Substitutions in an antibody Fv against a Streptomyces DUF6086 family protein

Target: MSMNFDIGDETLWNPSNGAGRLFLRQLELFEAELNLPSGIGQGKYWGDPDTLEVDPVAYAEFVRTLVARHCRTGHSVILALSEGFVATAVALARRAGIDVRVPGDTRTTTAAVFTALDTRARELDRSMAC

Starting Fv: VH: QVQLVQSGAEVKKPGSSVKVSCKASGGTFSNYMDSWVRQAPGQGLEYLGYIIPHRGSTRYNQKFKGRVTITADKSTSTAYMELSSLRSEDTAVYYCARDVYHPRTGTSDLYWGQGTMVTVSS VL: DVVMTQSPLSLPVTLGQPASISCRSSQSLQRILGSNFLYWFQQRPGQSPRRLIYKGSNRASGVPDRFSGSGSGTDFTLKISRVEAEDVGVYYCMQGLEFPLTFGQGTKLEIK

Structure prediction before any mutation:
């Protein structure tokens, strides 16, 4: 059993139910943390809660805010706990045509954190079924 | 305007099969799900299963597992539901319903066929 | 399967008066992202069903604003603010969270 993350006619990501549900649980957590809707809607069709639609406008705002917050924290445990989700969210955003770049911040730690995140997102993209 | 037209009423004997068609017109469809629902005389609604033709995915209510097959022909915008090994309790009106997702507006619409009466009697 | 229980099963109403139909599910219909997978349908005599409300409270296209849905989790309500003659028929709630989709028993709305 699997889930589908769609943008219109295109499926961006077709994870197993386990991976998809874990992503959605973390998405809900970070929506609350940022007080910002993600733009990912569940139940695109009336009888299939496992098909989700990505609103690229809302998702772009969410991911960019998420990345900016991730890159500003100096807390190594927070980075470790959140990197997997943030990197997956970035990979999905790029599949949706969203440009995710280093946040406008002059700190050198921001650039290093973003480089690690970017590397991870590129690795995950290779493993994300569509 | 989208319109779903189903094949005509059928009278069948127990043990036989029936195949009901549902043809959509009034638009071009790429992002939709076709569902089948039945209603025994004087009874409520019962869900049989669906097809998402774009992905080729189907799902069937286990109550009917092995007896229900749902297929689609995307080129004619037609869905089919076949019920085999018919029993008298399969006597019902069979409806198709199409949930059409509209990417530009982010909305969906649910359209219903007119229903097909299938009578199973010895 | 998720059991959907409607009340009342028969609802005689005077024209122009409000009507209220209750639906309870055997498990929560609310998902991780907050949506409630609860739907309301109307079936007029001799006609196919028609979707009125999707995901708990959203009116489907072309549905008059006298129809409203509310509730969350396991308890849901359909309200008609002023019943009209064309509202006669059977109303079904349906859950869309767990396959197979399941319907309530139906509520027959009649003008008395």
């Amino acid at each position: 059993m699997s889930m589908n993350f769609d943008i219109g006619d295109e499926t961006l990501w077709n994870p197993s139910n386990g991976a998809g549900r874990l992503f959605l649980r973390q998405l809900e957590l970070f929506e609350a943390e940022l007080n910002l809707p993600s733009g990912i809607g569940q139940g695109k069709y009336w009888g299939d809660p496992d098909t989700l639609e990505v609103d690229p406008v809302a998702y772009a705002e969410f991911v960019r805010t998420l990345v900016a917050r991730h890159c500003r924290t100096g807390h190594s445990v927070i980075l470790a706990l959140s990197e997997g989700f943030v990197a997956t969210a970035v990979a999905l955003a790029r599949r949706a045509g969203i440009d995710v770049r280093v946040p406008g911040d002059t700190r050198t730690t921001t650039a290093a954190v973003f480089t690690a995140l970017d590397t991870r997102a590129r690795e995950l993209d290779r493993s994300m079924a569509c | 305007q989208v319109q779903l037209v189903q094949s005509g009423a059928e009278v069948k004997k127990p043990g036989s099969s029936v195949k009901v068609s549902c043809k959509a017109s009034g638009g071009t469809f790429s992002n939709y799900m076709d569902s089948w629902v039945r209603q025994a005389p004087g009874q409520g609604l019962e869900y049989l299963g669906y097809i998402i033709p774009h992905r080729g995915s189907t799902r069937y209510n286990q109550k009917f597992k092995g007896r229900v097959t749902i297929t689609a022909d995307k080129s004619t915008s037609t869905a089919y539901m076949e019920l085999s090994s018919l029993r008298s309790e399969d006597t019902a009106v069979y409806y198709c319903a199409r949930d059409v997702y509209h990417p530009r507006t982010g909305t969906s619409d649910l359209y219903w066929g007119q229903g097909t009466m299938v009578t199973v009697s010895s | 399967d998720v059991v959907m229980t409607q009340s009342p099963l028969s609802l005689p109403v005077t024209l122009g008066q409000p009507a209220s139909i209750s639906c309870r599910s055997s498990q929560s219909l609310q998902r991780i992202l907050g949506s409630n997978f609860l739907y309301w349908f109307q079936q007029r005599p001799g006609q196919s069903p028609r979707r009125l409300i999707y995901k708990g409270s959203n009116r489907a296209s072309g549905v008059p604003d006298r129809f409203s849905g509310s509730g969350s989790g396991t308890d849901f309500t359909l309200k008609i603010s002023r019943v009209e003659a064309e509202d006669v028929g059977v109303y079904y709630c349906m859950q869309g969270l767990e396959f197979p989709l399941t319907f309530g028993q139906g509520t027959k709305l009649e003008i008395k």

The site centres on a target loop running from G43 to D50, flanked by the acidic D6, D9 and E53 and by a helix carrying R21, L24, R25 and E28. Binder residues are marked HC (heavy chain) or LC (light chain) and numbered sequentially along each chain; unmarked residues are the target's. All structures and outcomes here come from computation, not experiment.

The first variant has A to F at HC position 97 and M to Y at LC position 94. The alanine grazes W46, and the methionine rests against it. With these substitutions, predicted affinity is about the same. Both new rings meet W46, but HC S35 loses its contact there, so gains and losses may cancel.

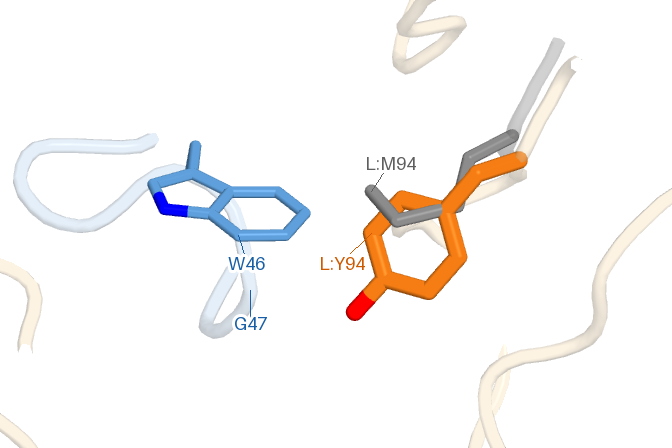
M to Y at LC position 94 beside W46 and G47, with the old side chain gray, the new one orange and target residues blue. Each close-up shows one of several predicted models, with close polar atoms joined by dashes; the text counts only contacts that most of the models share.

Next come N to E at HC position 31 and D to N at HC position 99. The asparagine hydrogen-bonds to K44, Y45 and the G8 backbone; the aspartate lies against Y45 and W46 and bonds to the W46 backbone. This variant is predicted to be a weaker binder than the start. The pose shifts, and HC E31 pairs with K44 but sits near D9, while HC N99 keeps the backbone bond. Repulsion from D9 or the lost charge at HC position 99 could be responsible.

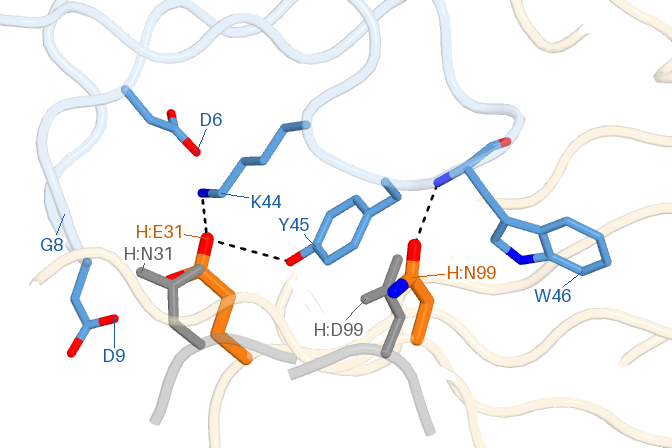
N to E at HC position 31 and D to N at HC position 99, with D9, K44, Y45 and W46.

Another variant combines N to T at HC position 31, replacing the same hydrogen-bonding asparagine, with L to F at HC position 110, where leucine contacts W46. Against the start, the prediction is roughly equivalent. HC T31 touches D9 and HC F110 meets W46. The asparagine's bonds seem dispensable, unless the phenylalanine compensates.

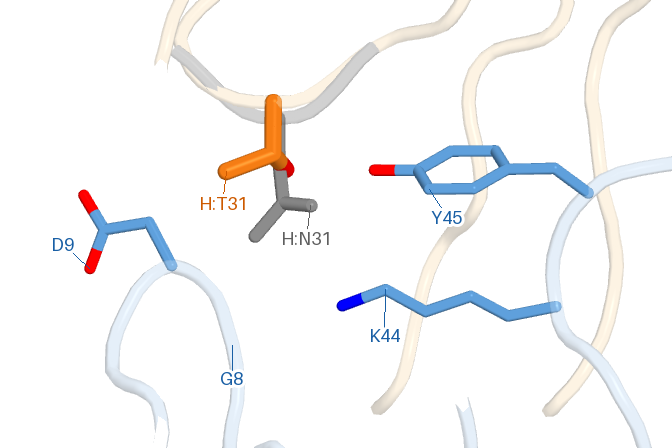
N to T at HC position 31, with G8, D9, K44 and Y45.

S to N at HC position 30 replaces a serine that only brushes D9. Modelled affinity is essentially preserved. Asparagine makes the same marginal contact, which probably explains the tie.

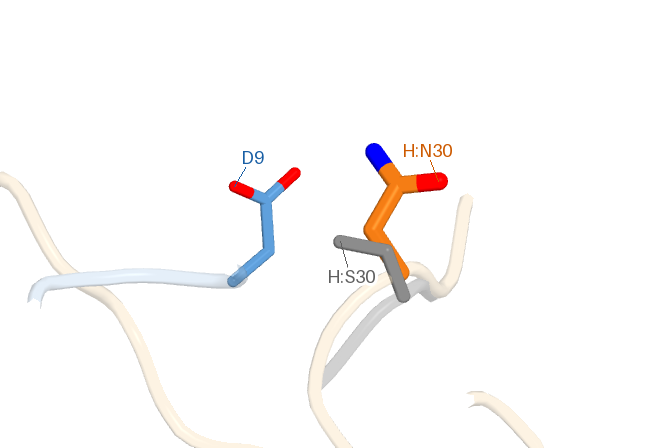
S to N at HC position 30, beside D9.

E to Q at LC position 98 is paired with L to P at LC position 101. The glutamate has no lasting target contact, while the leucine lies against W46 and G47. The variant is predicted to bind far more weakly. It cannot be placed reliably on the target, so contacts offer no explanation. Proline may distort the loop by restricting its backbone, though neither substitution is tested alone.

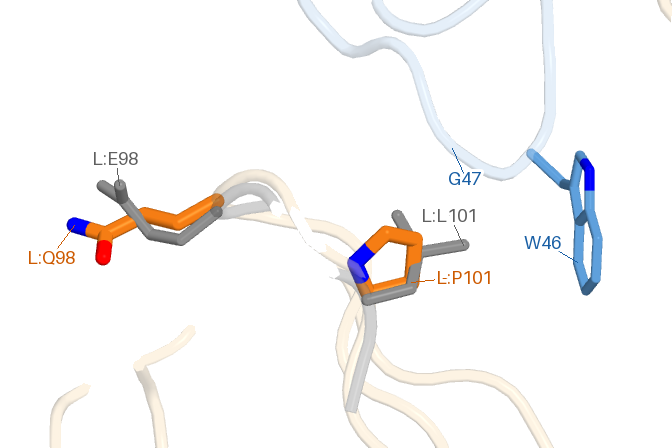
L to P at LC position 101 and E to Q at LC position 98, laid onto the earlier pose with W46 and G47.

S to R at HC position 30 comes with M to A at HC position 33. The serine skims D9, and the methionine touches Y45, G47 and D48. Relative to the start, the computed result is better, and this becomes the best design so far. HC R30 forms a salt bridge with D9, which neutral asparagine could not supply. HC A33 keeps only Y45, and HC Y50 now reaches D48, perhaps using the freed space. Either substitution could account for the gain.

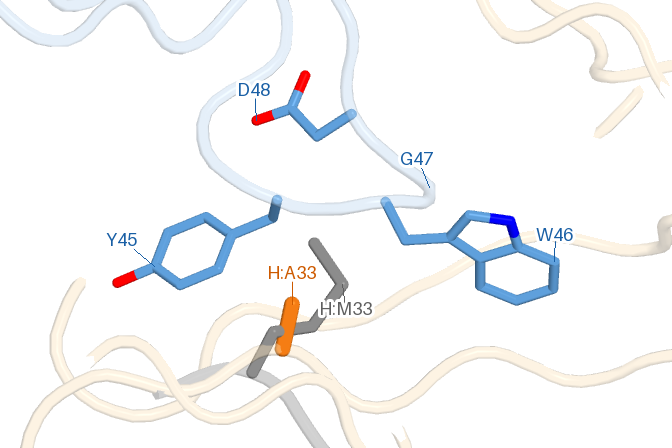
M to A at HC position 33, with Y45, W46, G47 and D48.

On that background, H to V at HC position 54 replaces a histidine in faint contact with Y45. Expected affinity holds about level. Valine finds no consistent partner, but there is apparently little to lose.

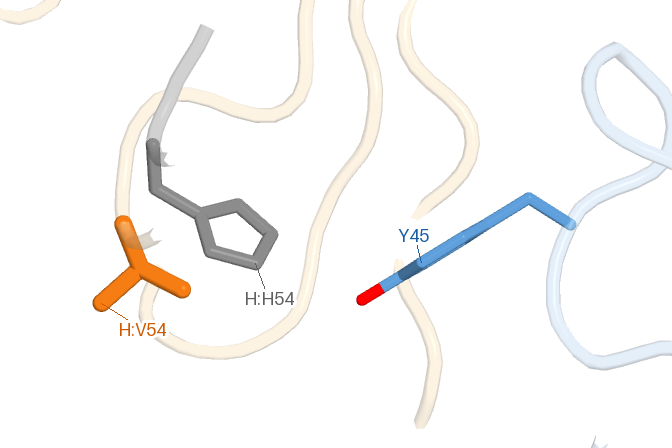
H to V at HC position 54, near Y45.

The next pair is Y to R at HC position 101 and P to H at HC position 103. The tyrosine lies against K44 and E53, hydrogen-bonding to the latter, and the proline touches G8. This is predicted to be a weaker binder than the best design so far. HC R101 forms a salt bridge with E53, and HC H103 bonds to E53 while keeping G8. These contacts do not explain the decline; losing proline's rigidity is one possibility.

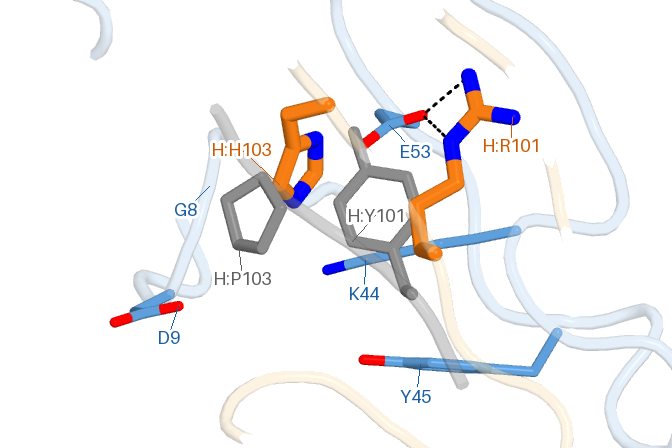
Y to R at HC position 101 and P to H at HC position 103, with G8, K44 and E53.

D to I at HC position 99 replaces the aspartate that contacts Y45 and bonds to the W46 backbone. The prediction comes out worse. Isoleucine touches both aromatic residues, but its side chain cannot hydrogen-bond, which likely leaves the target backbone without a partner. The earlier asparagine variant keeps that bond and still falls behind, so charge may matter too.

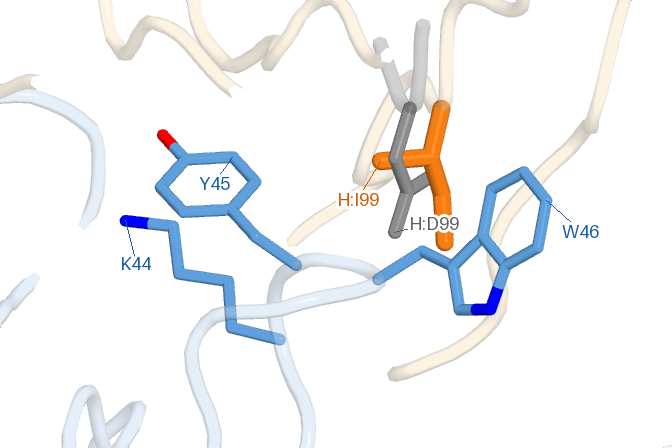
D to I at HC position 99, with K44, Y45 and W46.

Y to E at HC position 101 is combined with L to H at LC position 97. The tyrosine engages K44 and E53, and the leucine grazes Q42 and P49. Predicted affinity is largely unchanged. HC E101 sits near the like-charged E53, and LC H97 just reaches P49. New contacts from LC L33 to L24 and Q42 may offset the repulsion.

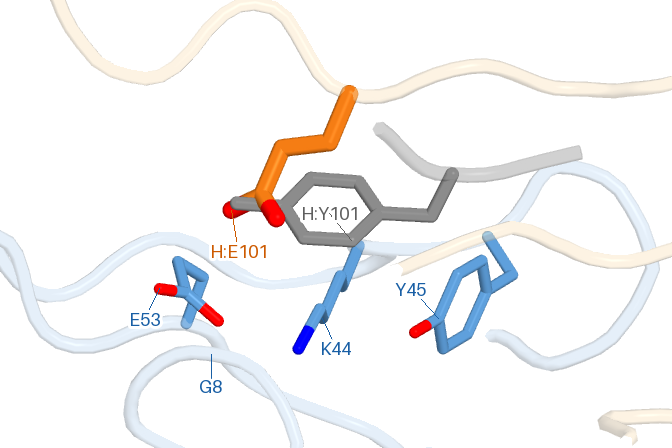
Y to E at HC position 101, with K44, Y45 and E53.

R to L at HC position 55 replaces an arginine that touches N4, forms a salt bridge with D6 and hydrogen-bonds to T51. The variant is modelled as the weaker binder. Leucine only skims N4 and T11, suggesting that this polar patch needs arginine's reach and charge.

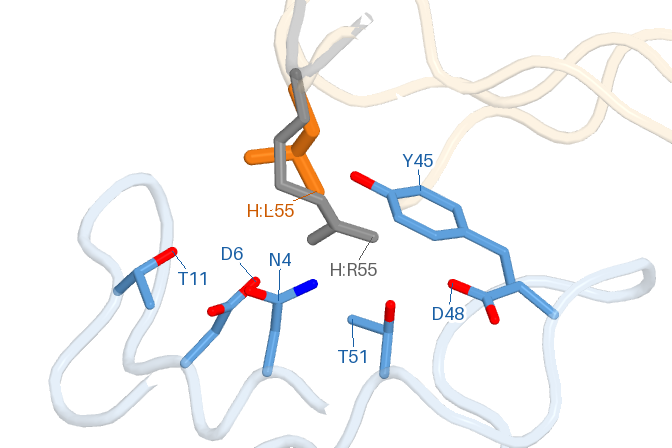
R to L at HC position 55, with N4, D6, T11, D48 and T51.

R to M at LC position 31 accompanies L to S at LC position 101. The arginine has a salt bridge with E28, and the leucine contacts W46 and G47. Against the best design so far, the prediction is far better, and both substitutions carry forward. LC M31 settles against Q42, while LC S101 scarcely reaches G47. The LC L33 backbone gains a hydrogen bond to Q42, and HC H54 gains one to the D9 backbone. Removing a positive charge near R21, or bulk near W46, may let the Fv seat better; the two effects cannot be separated.

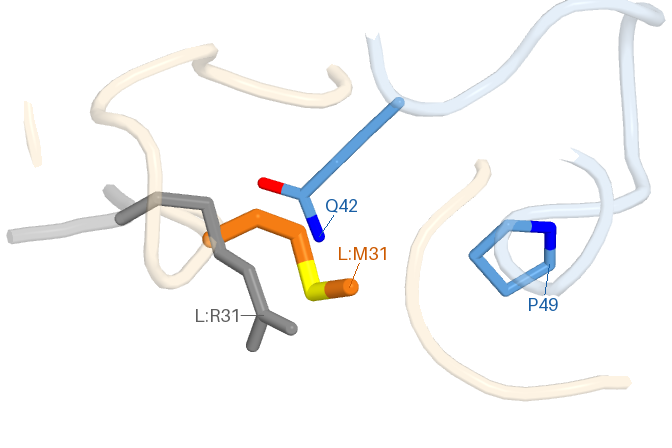
R to M at LC position 31, with Q42 and P49 and the old binder laid onto the new pose.

Then come N to R at HC position 31 and R to N at HC position 59. The asparagine now touches G8 and bonds to K44 and the D9 backbone; the arginine pairs with D50. With both made, predicted affinity drops sharply. HC R31 gains a salt bridge with D6 but lies close to K44, and HC N59 has no stable contact. Repulsion from K44 and the lost D50 pairing are both plausible causes.

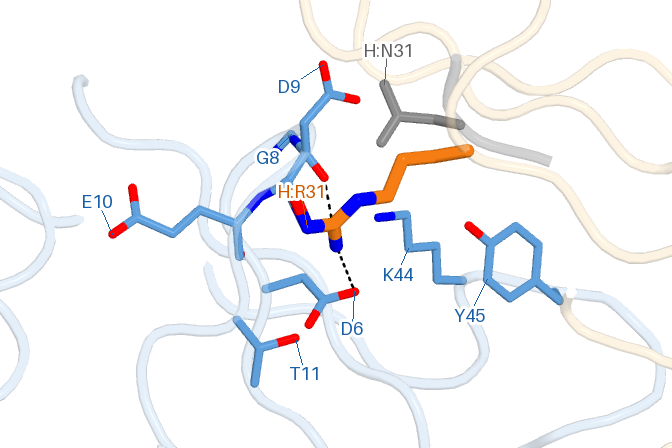
N to R at HC position 31, with D6, G8, D9 and K44.

A to V at HC position 33 is tried with S to D at HC position 35. The old residues contact Y45 and W46, respectively. This variant is expected to be much the weaker binder. HC V33 keeps Y45 and HC D35 hydrogen-bonds to W46, but HC Y32 and HC I52 lose their Y45 contacts. Burying a charge beside W46 is probably costly, and the branched valine may also disturb its neighbours.

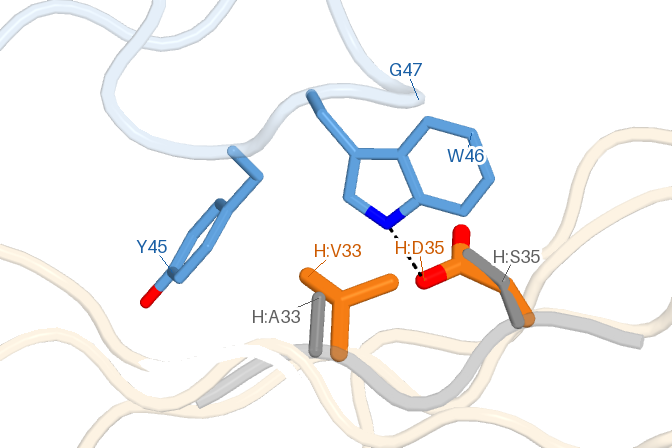
S to D at HC position 35 and A to V at HC position 33, with Y45, W46 and G47.

M to W at LC position 94 replaces the methionine resting against W46. The computed outcome is better, and the substitution is kept. LC W94 covers both W46 and G47, while HC V37 reaches W46, HC Y47 reaches G47 and HC R55 pairs with D48. The broad indole probably fills the pocket more completely. Tyrosine here contacts only W46 and brings no predicted gain, though it is tested only alongside HC F97.

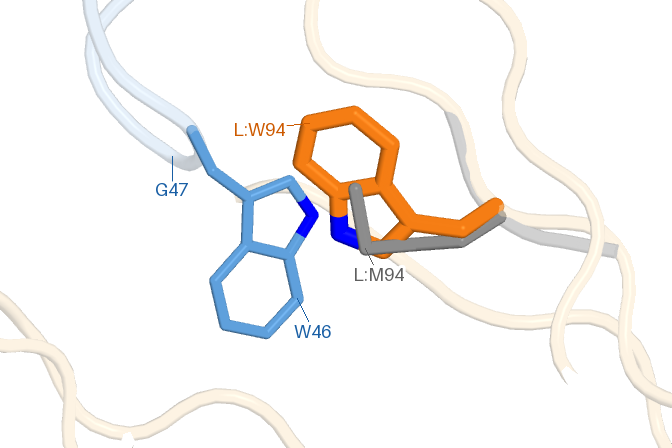
M to W at LC position 94, with W46 and G47.

The best design overall carries HC R30, HC A33, LC M31, LC W94 and LC S101, and is predicted to bind far better than the start.

Final Fv: VH: QVQLVQSGAEVKKPGSSVKVSCKASGGTFRNYADSWVRQAPGQGLEYLGYIIPHRGSTRYNQKFKGRVTITADKSTSTAYMELSSLRSEDTAVYYCARDVYHPRTGTSDLYWGQGTMVTVSS VL: DVVMTQSPLSLPVTLGQPASISCRSSQSLQMILGSNFLYWFQQRPGQSPRRLIYKGSNRASGVPDRFSGSGSGTDFTLKISRVEAEDVGVYYCWQGLEFPSTFGQGTKLEIK

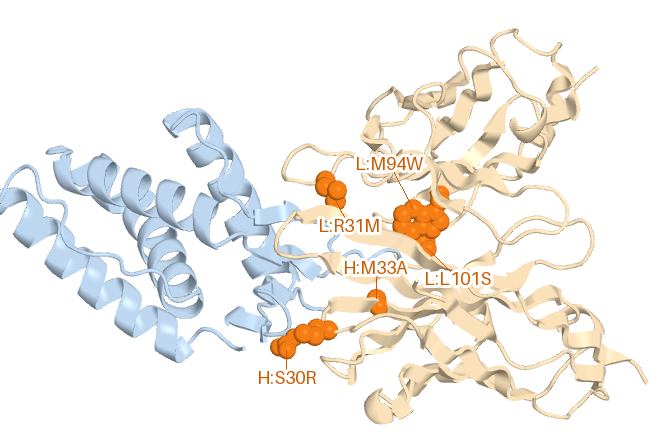
The final complex, with the target pale blue, the binder pale orange and side chains that differ from the start as orange spheres.

The predictions favor a largely hydrophobic pocket around W46, lined by HC V37, HC Y47, HC L110, HC W112, LC Y39, LC F41 and LC F103, with tryptophan at LC position 94. They also favor aspartate at HC position 99 for the W46 backbone and arginine at HC position 55 for D6 and D48. Less certainly, because the evidence comes from paired substitutions, they favor arginines at HC positions 30 and 59 facing D9 and D50, small residues at HC position 33 and LC position 101, and methionine at LC position 31 against Q42. They argue against aliphatic replacements at HC positions 55 and 99 and, again from pairs, against either charge at HC position 31, an acid at HC position 35 and proline at LC position 101.